The starting design was an 80-residue minibinder against 2-amino-4-hydroxy-6-hydroxymethyldihydropteridine pyrophosphokinase from Bacteroidota.

Target: MNQAVLLLGSNLGDTFDNLSQARLQLSRQTGKINLASSLYETLPWGFKHENNFLNQVLVLETEFGPLELLNRILKIEEALGRHRDGQGYQARVIDIDILYYNKEIIEDEFLKVPHPLLHERRFTLAPLTEVLPDFIHPVFKEDNKSLLRKCKDNSKVIKVNGL

Starting design: MRTIHLAWVVKVNEEDEANLTAEIEAESEEELKAKLKEAIPNISEEELDSAMARMMSGSSVVAVFTEDGKLYLIFYKKIN

Computed backbone of the complex, before any changes:
Amino acid sequence: MNQAVLLLGSNLGDTFDNLSQARLQLSRQTGKINLASSLYETLPWGFKHENNFLNQVLVLETEFGPLELLNRILKIEEALGRHRDGQGYQARVIDIDILYYNKEIIEDEFLKVPHPLLHERRFTLAPLTEVLPDFIHPVFKEDNKSLLRKCKDNSKVIKVNGL
Amino acid sequence: MRTIHLAWVVKVNEEDEANLTAEIEAESEEELKAKLKEAIPNISEEELDSAMARMMSGSSVVAVFTEDGKLYLIFYKKIN
């Protein structure tokens, strides 16, 4: 069995339901969700008519190797993201990224693990640190707690409790 | 067909944590507005009207500020 750490994100449509449906499909098609962070909301710039960003980190136990897991994730994203207007535009309603896979470093054409930007994004590091504060990033040799402290992204990220 | 309006009101504290303070079920926009006004102390009529307009236009999460400077998030879902 393998451990994969996933970041779920949605900023279009019913963002809360999109994350719920993603968790459901991941549990059916990829493995057991052992941990789930709180939901984290990133506020848009001011009160403009921009959608908020909603994120969640999952710790998944899976029998699948990293590329097969990615393939299943891409199919889940496609299935959930097909709902758009008659103008022919299709916008993804859900993103599912692999942040870590075991303690591996993967540099493949289709998959880079650890995710190359996780340390630069507060909306990633905040939920990640909630569930795996002491997990060591295999490239930087620092735990997620330390990466969050050093993160220069000053975005306002709100931990949402009770949902 | 009956429309149900669901809302979850969370209050954001000084540490950027938001805690659920109300769960709302309403059968009309008028009922939803009235319940949101009760759930969000010191919200101005202007801010409440703006939040209602954003939710009815399709926003699933709306941020509102009260007259005393408190921040709330409203998570909204319409069921037909």

All structures and effects on binding were computed by a prediction model, and none was measured.

The binder's second strand paired with the target's C-terminal stretch, through backbone hydrogen bonds from binder D16, A18 and L20 to target K159 and N161. Side chains from the first and fourth strands covered target L54, I158, V160 and L163. Binder S60 hydrogen-bonded to target G13 and T15, and binder K77 formed salt bridges with target D14 and D17. This design was the initial baseline, the best design so far, on which each variant was built.

The first variant carried V12→Y, at a first-strand valine that rested against target I158. In the model, this replacement seemed unfavorable to binding. No reliable pose emerged, so crowding by the larger ring was only a possible explanation.

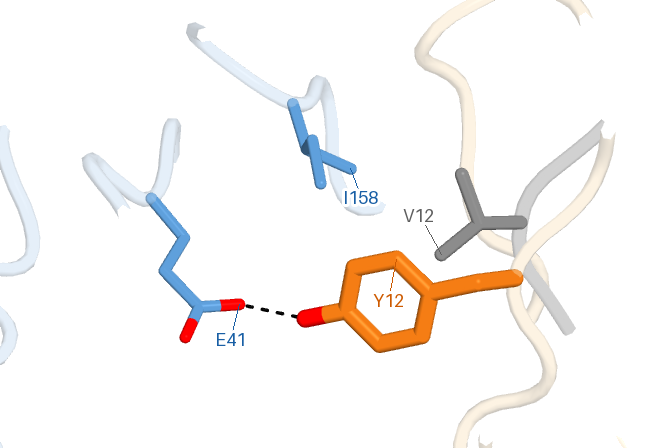
Binder V12→Y beside target E41 and I158, with the old side chain gray, the new one orange and target residues blue. Dashes in these pictures mark polar contacts in a single prediction; a bond that most other predictions lack is treated as absent in the text.

Next came A18→V with F75→Y. Binder A18 paired with the target backbone and touched V160, while fourth-strand F75 contacted target L54, V160 and L163. Relative to the baseline, predicted affinity was sharply lowered. The binder could not be placed with confidence, and neither replacement could be blamed alone.

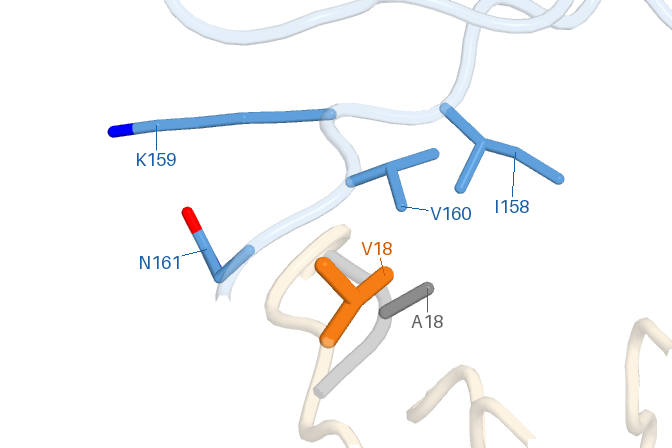
Binder A18→V, overlaid on the baseline pose, near target I158 through N161.

N19→Q and L20→F altered second-strand residues that both hydrogen-bonded to target N161, with L20 also touching G162. When modeled, the pair appeared to impair binding severely. The pose was too uncertain to show why.

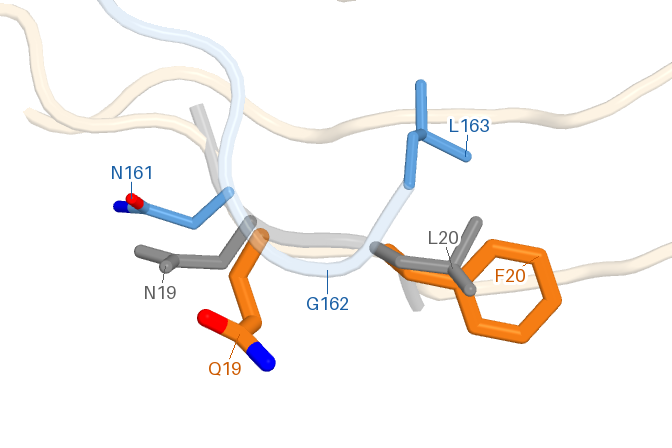
Binder N19→Q and L20→F beside target N161, G162 and L163.

E47→K reversed a charge in the binder's second helix, at a residue without steady target contact. Against the baseline, predicted binding was about equivalent. The lysine found no lasting partner either, probably explaining the indifference, and it was not kept.

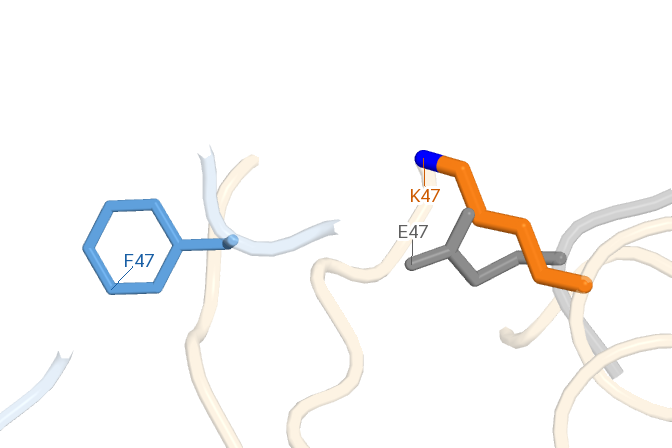
Binder E47→K, shown with target F47.

V10→F enlarged a first-strand residue that touched target L163. This seemed highly favorable to predicted binding, and the variant became the baseline. F10 reached both target V160 and L163, suggesting that the ring covered this hydrophobic patch more fully than valine. Elsewhere, binder E17 gained a hydrogen bond to target N161 and binder V61 met target E41, while binder W8 and L20 lost their steady contacts.

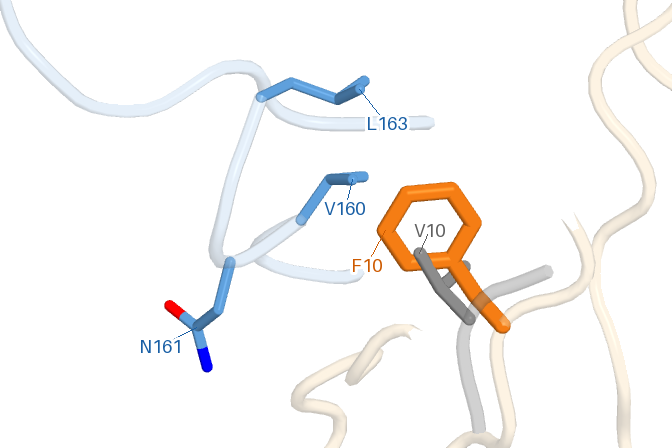
Binder V10→F beside target V160, N161 and L163.

D16→M was paired with A63→I. Binder D16 formed a salt bridge with target K156, and third-strand A63 only grazed target L43 and N52. Predicted affinity was lowered relative to the baseline. M16 kept the backbone bond to target K159, and I63 settled against L43 and N52, but the salt bridge was gone. Its loss may have outweighed the added packing.

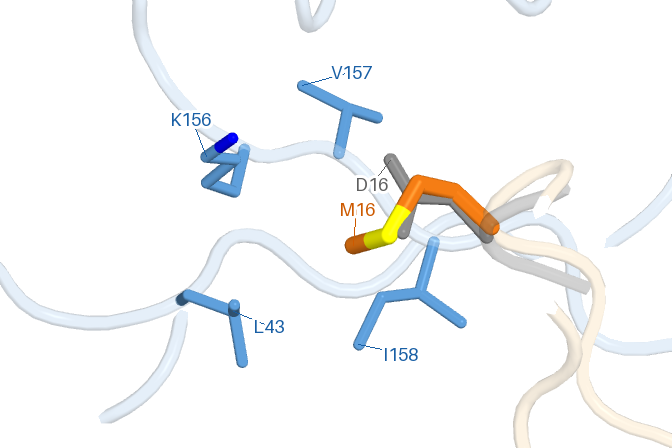
Binder D16→M with target L43, K156, V157 and I158.

Another variant combined D16→L, E17→K, E47→N and L73→M. Binder D16 paired with target K156, E17 bonded to target N161, E47 brushed target K48, and L73 lay against target E41 and I158. The modeled combination appeared to impair binding greatly and gave no dependable pose. Removing two acids near target K156 and K159 was one plausible cause.

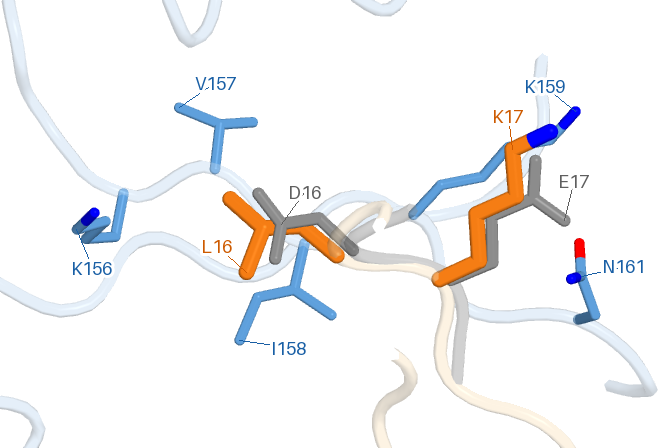
Binder D16→L and E17→K near target K156 through K159 and N161.

S59→Q changed a loop residue that skimmed target N51, while F75→R changed the ring lying on target L54, V160 and L163. Against the baseline, predicted binding was stronger, and both were carried forward. Q59 still only skimmed N51, whereas R75 lay against target F16. Binder V61 also gained contact with F16, and binder A63 with target L43. This repacking may have helped, though neither replacement was tested alone.

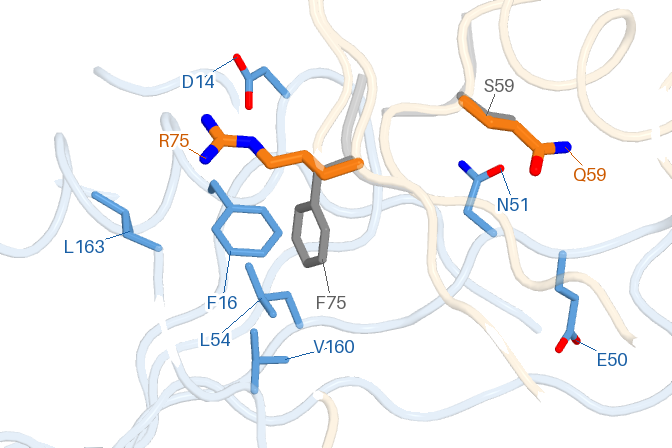
Binder F75→R and S59→Q with target residues including F16, N51, L54 and V160.

S60→A came with R75→Y. The loop serine hydrogen-bonded to target G13 and T15, and the arginine touched target F16. Placed in the baseline, the pair seemed unfavorable to predicted binding. Y75 hydrogen-bonded to target E41 and reached V160 and L163, while A60 merely rested on target D14. Losing the serine's hydroxyl, the arginine's charge, or both could have been responsible.

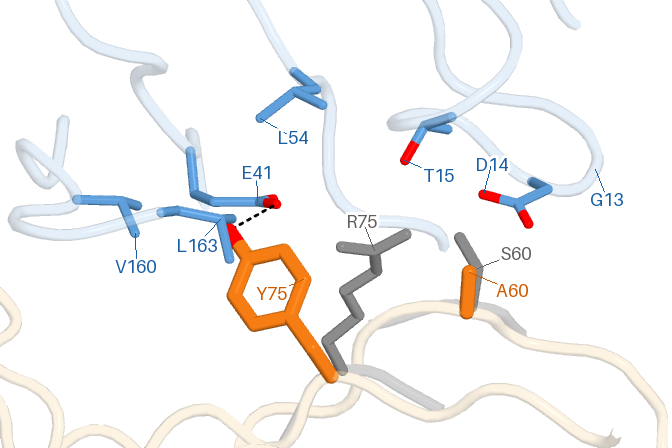
Binder R75→Y and S60→A with target residues including G13, T15, E41 and V160.

L6→K, L20→M, V61→G and A63→G were made together. Binder L6 had no steady contact and L20 grazed target N161; on the third strand, V61 touched target F16 and E41, and A63 touched target L43. Predicted affinity was raised, and all four entered the baseline. K6, M20 and G63 made little or no contact, but the G61 backbone hydrogen-bonded to target N52. Binder R75 gained a salt bridge with target E41 and a hydrogen bond to T15, and binder E17 met target K159. The glycines perhaps made room for the arginine, although no single contribution was isolated.

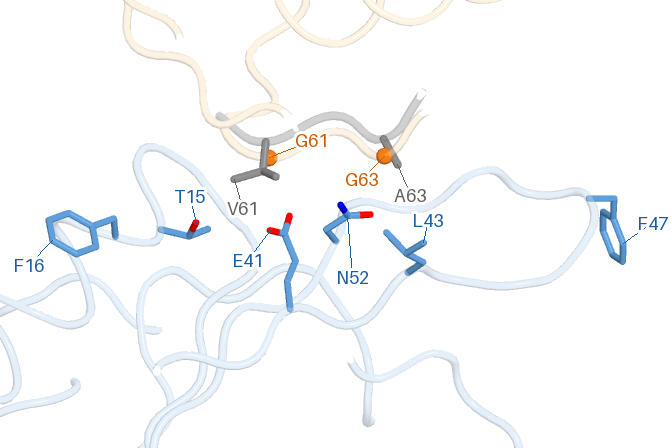
Binder V61→G and A63→G with target T15, F16, E41, L43, F47 and N52.

E17→R reversed the charge of the second-strand residue lying against target K159. In the model, it appeared to impair binding severely. The arginine sat close to that lysine, so repulsion between positive charges was the likely reason.

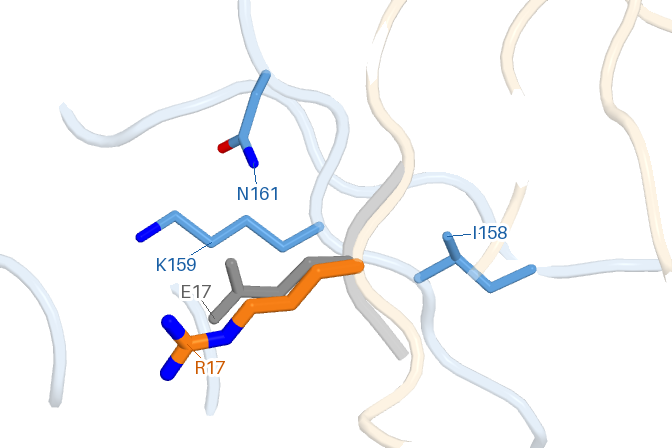
Binder E17→R beside target I158, K159 and N161.

A18→I and L71→I involved the alanine paired with the backbone of target K159 and N161, and a fourth-strand leucine touching target L43. Versus the baseline, computed binding was far weaker, with no trustworthy pose. As with valine earlier, a branched side chain may have fitted poorly at position 18, but both variants carried a second change.

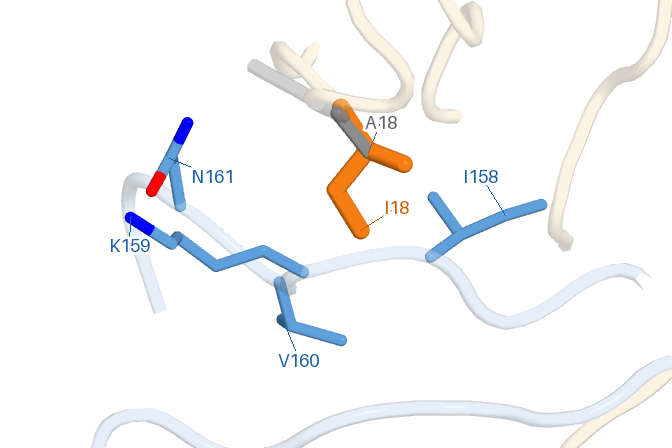
Binder A18→I near target I158 through N161.

D16→G and T21→V were combined with the reversions G61→V and R75→F. Binder D16 bridged to target K156, T21 had no steady partner, G61 bonded to target N52, and R75 engaged target T15 and E41. The set seemed highly unfavorable to predicted binding. The backbone bonds at 16 and 61 survived, V21 stayed out of contact, and F75 returned to target L54, V160 and L163. That packing apparently could not offset the lost salt bridges.

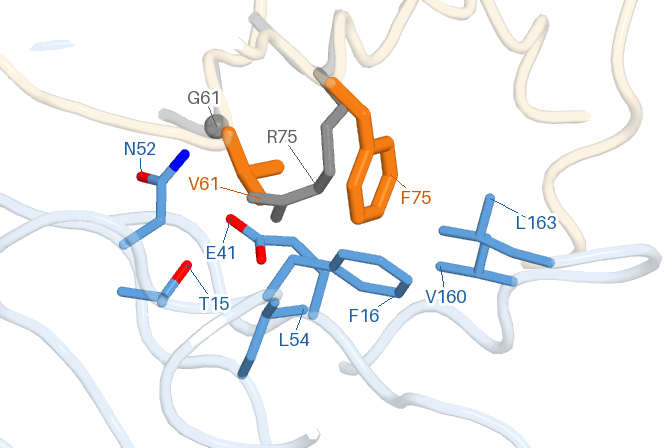
Binder R75→F and G61→V with target residues including T15, E41, N52 and L54.

D16→K, E17→Y, V62→T and L71→K followed. The binder's acids contacted target K156 and K159, V62 lightly touched target E41 and N52, and L71 covered target L43. Predicted affinity fell far below the baseline. No pose was secure, but lysines facing a positive charge and a hydrophobic side chain were plausible liabilities.

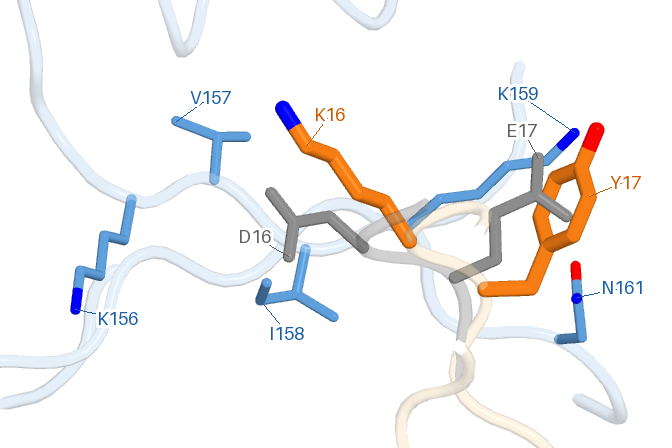
Binder D16→K and E17→Y near target K156 through K159 and N161.

Q59→L replaced the loop glutamine, which by then rested against target N51. As modeled, it appeared to impair binding. Yet L59 touched target H49, E50 and N51, and binder S60 and G61 gained hydrogen bonds. These contacts did not explain the result, though leucine may have suited this polar surface poorly.

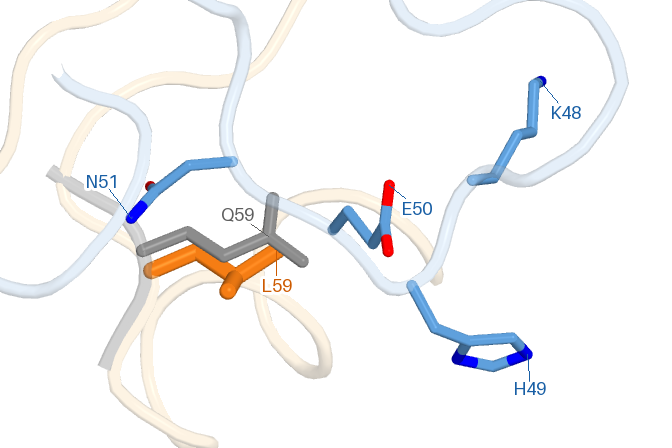
Binder Q59→L beside target K48, H49, E50 and N51.

The best design overall carried L6→K, V10→F, L20→M, S59→Q, V61→G, A63→G and F75→R. It was predicted to bind far better than the start, with a confidently modeled interface.

Final design: MRTIHKAWVFKVNEEDEANMTAEIEAESEEELKAKLKEAIPNISEEELDSAMARMMSGQSGVGVFTEDGKLYLIRYKKIN

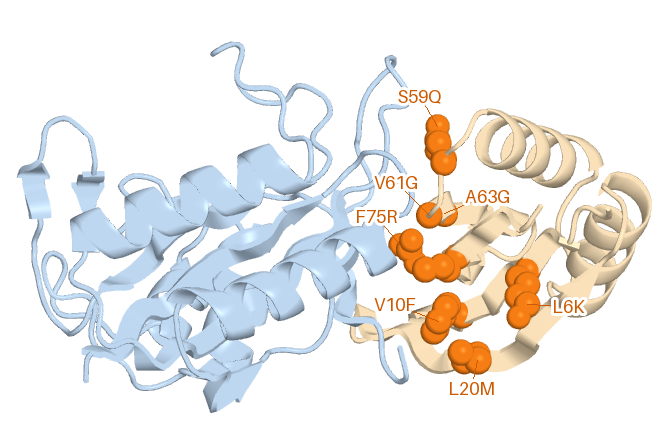
The final complex, with the target pale blue, the binder pale orange and side chains that differ from the start as orange spheres.

The predictions favored a binder whose second strand paired with target K159 and N161, with a small alanine at 18 and acids at 16 and 17 facing target K156 and K159. They favored an aromatic ring at binder position 10 over target V160 and L163, alongside aliphatic residues at 12, 71 and 73 against target I158 and L43. In the preferred polar network, binder S60 bonded to target G13 and T15, binder K77 met target D14, and binder R75 reached target E41, accompanied by glycines at 61 and 63.

Single replacements argued against tyrosine at 12, arginine at 17 and leucine at 59. Combined replacements argued, less directly, against branching at 18 and against giving up the D16 charge or the S60 hydroxyl for extra hydrophobic contact.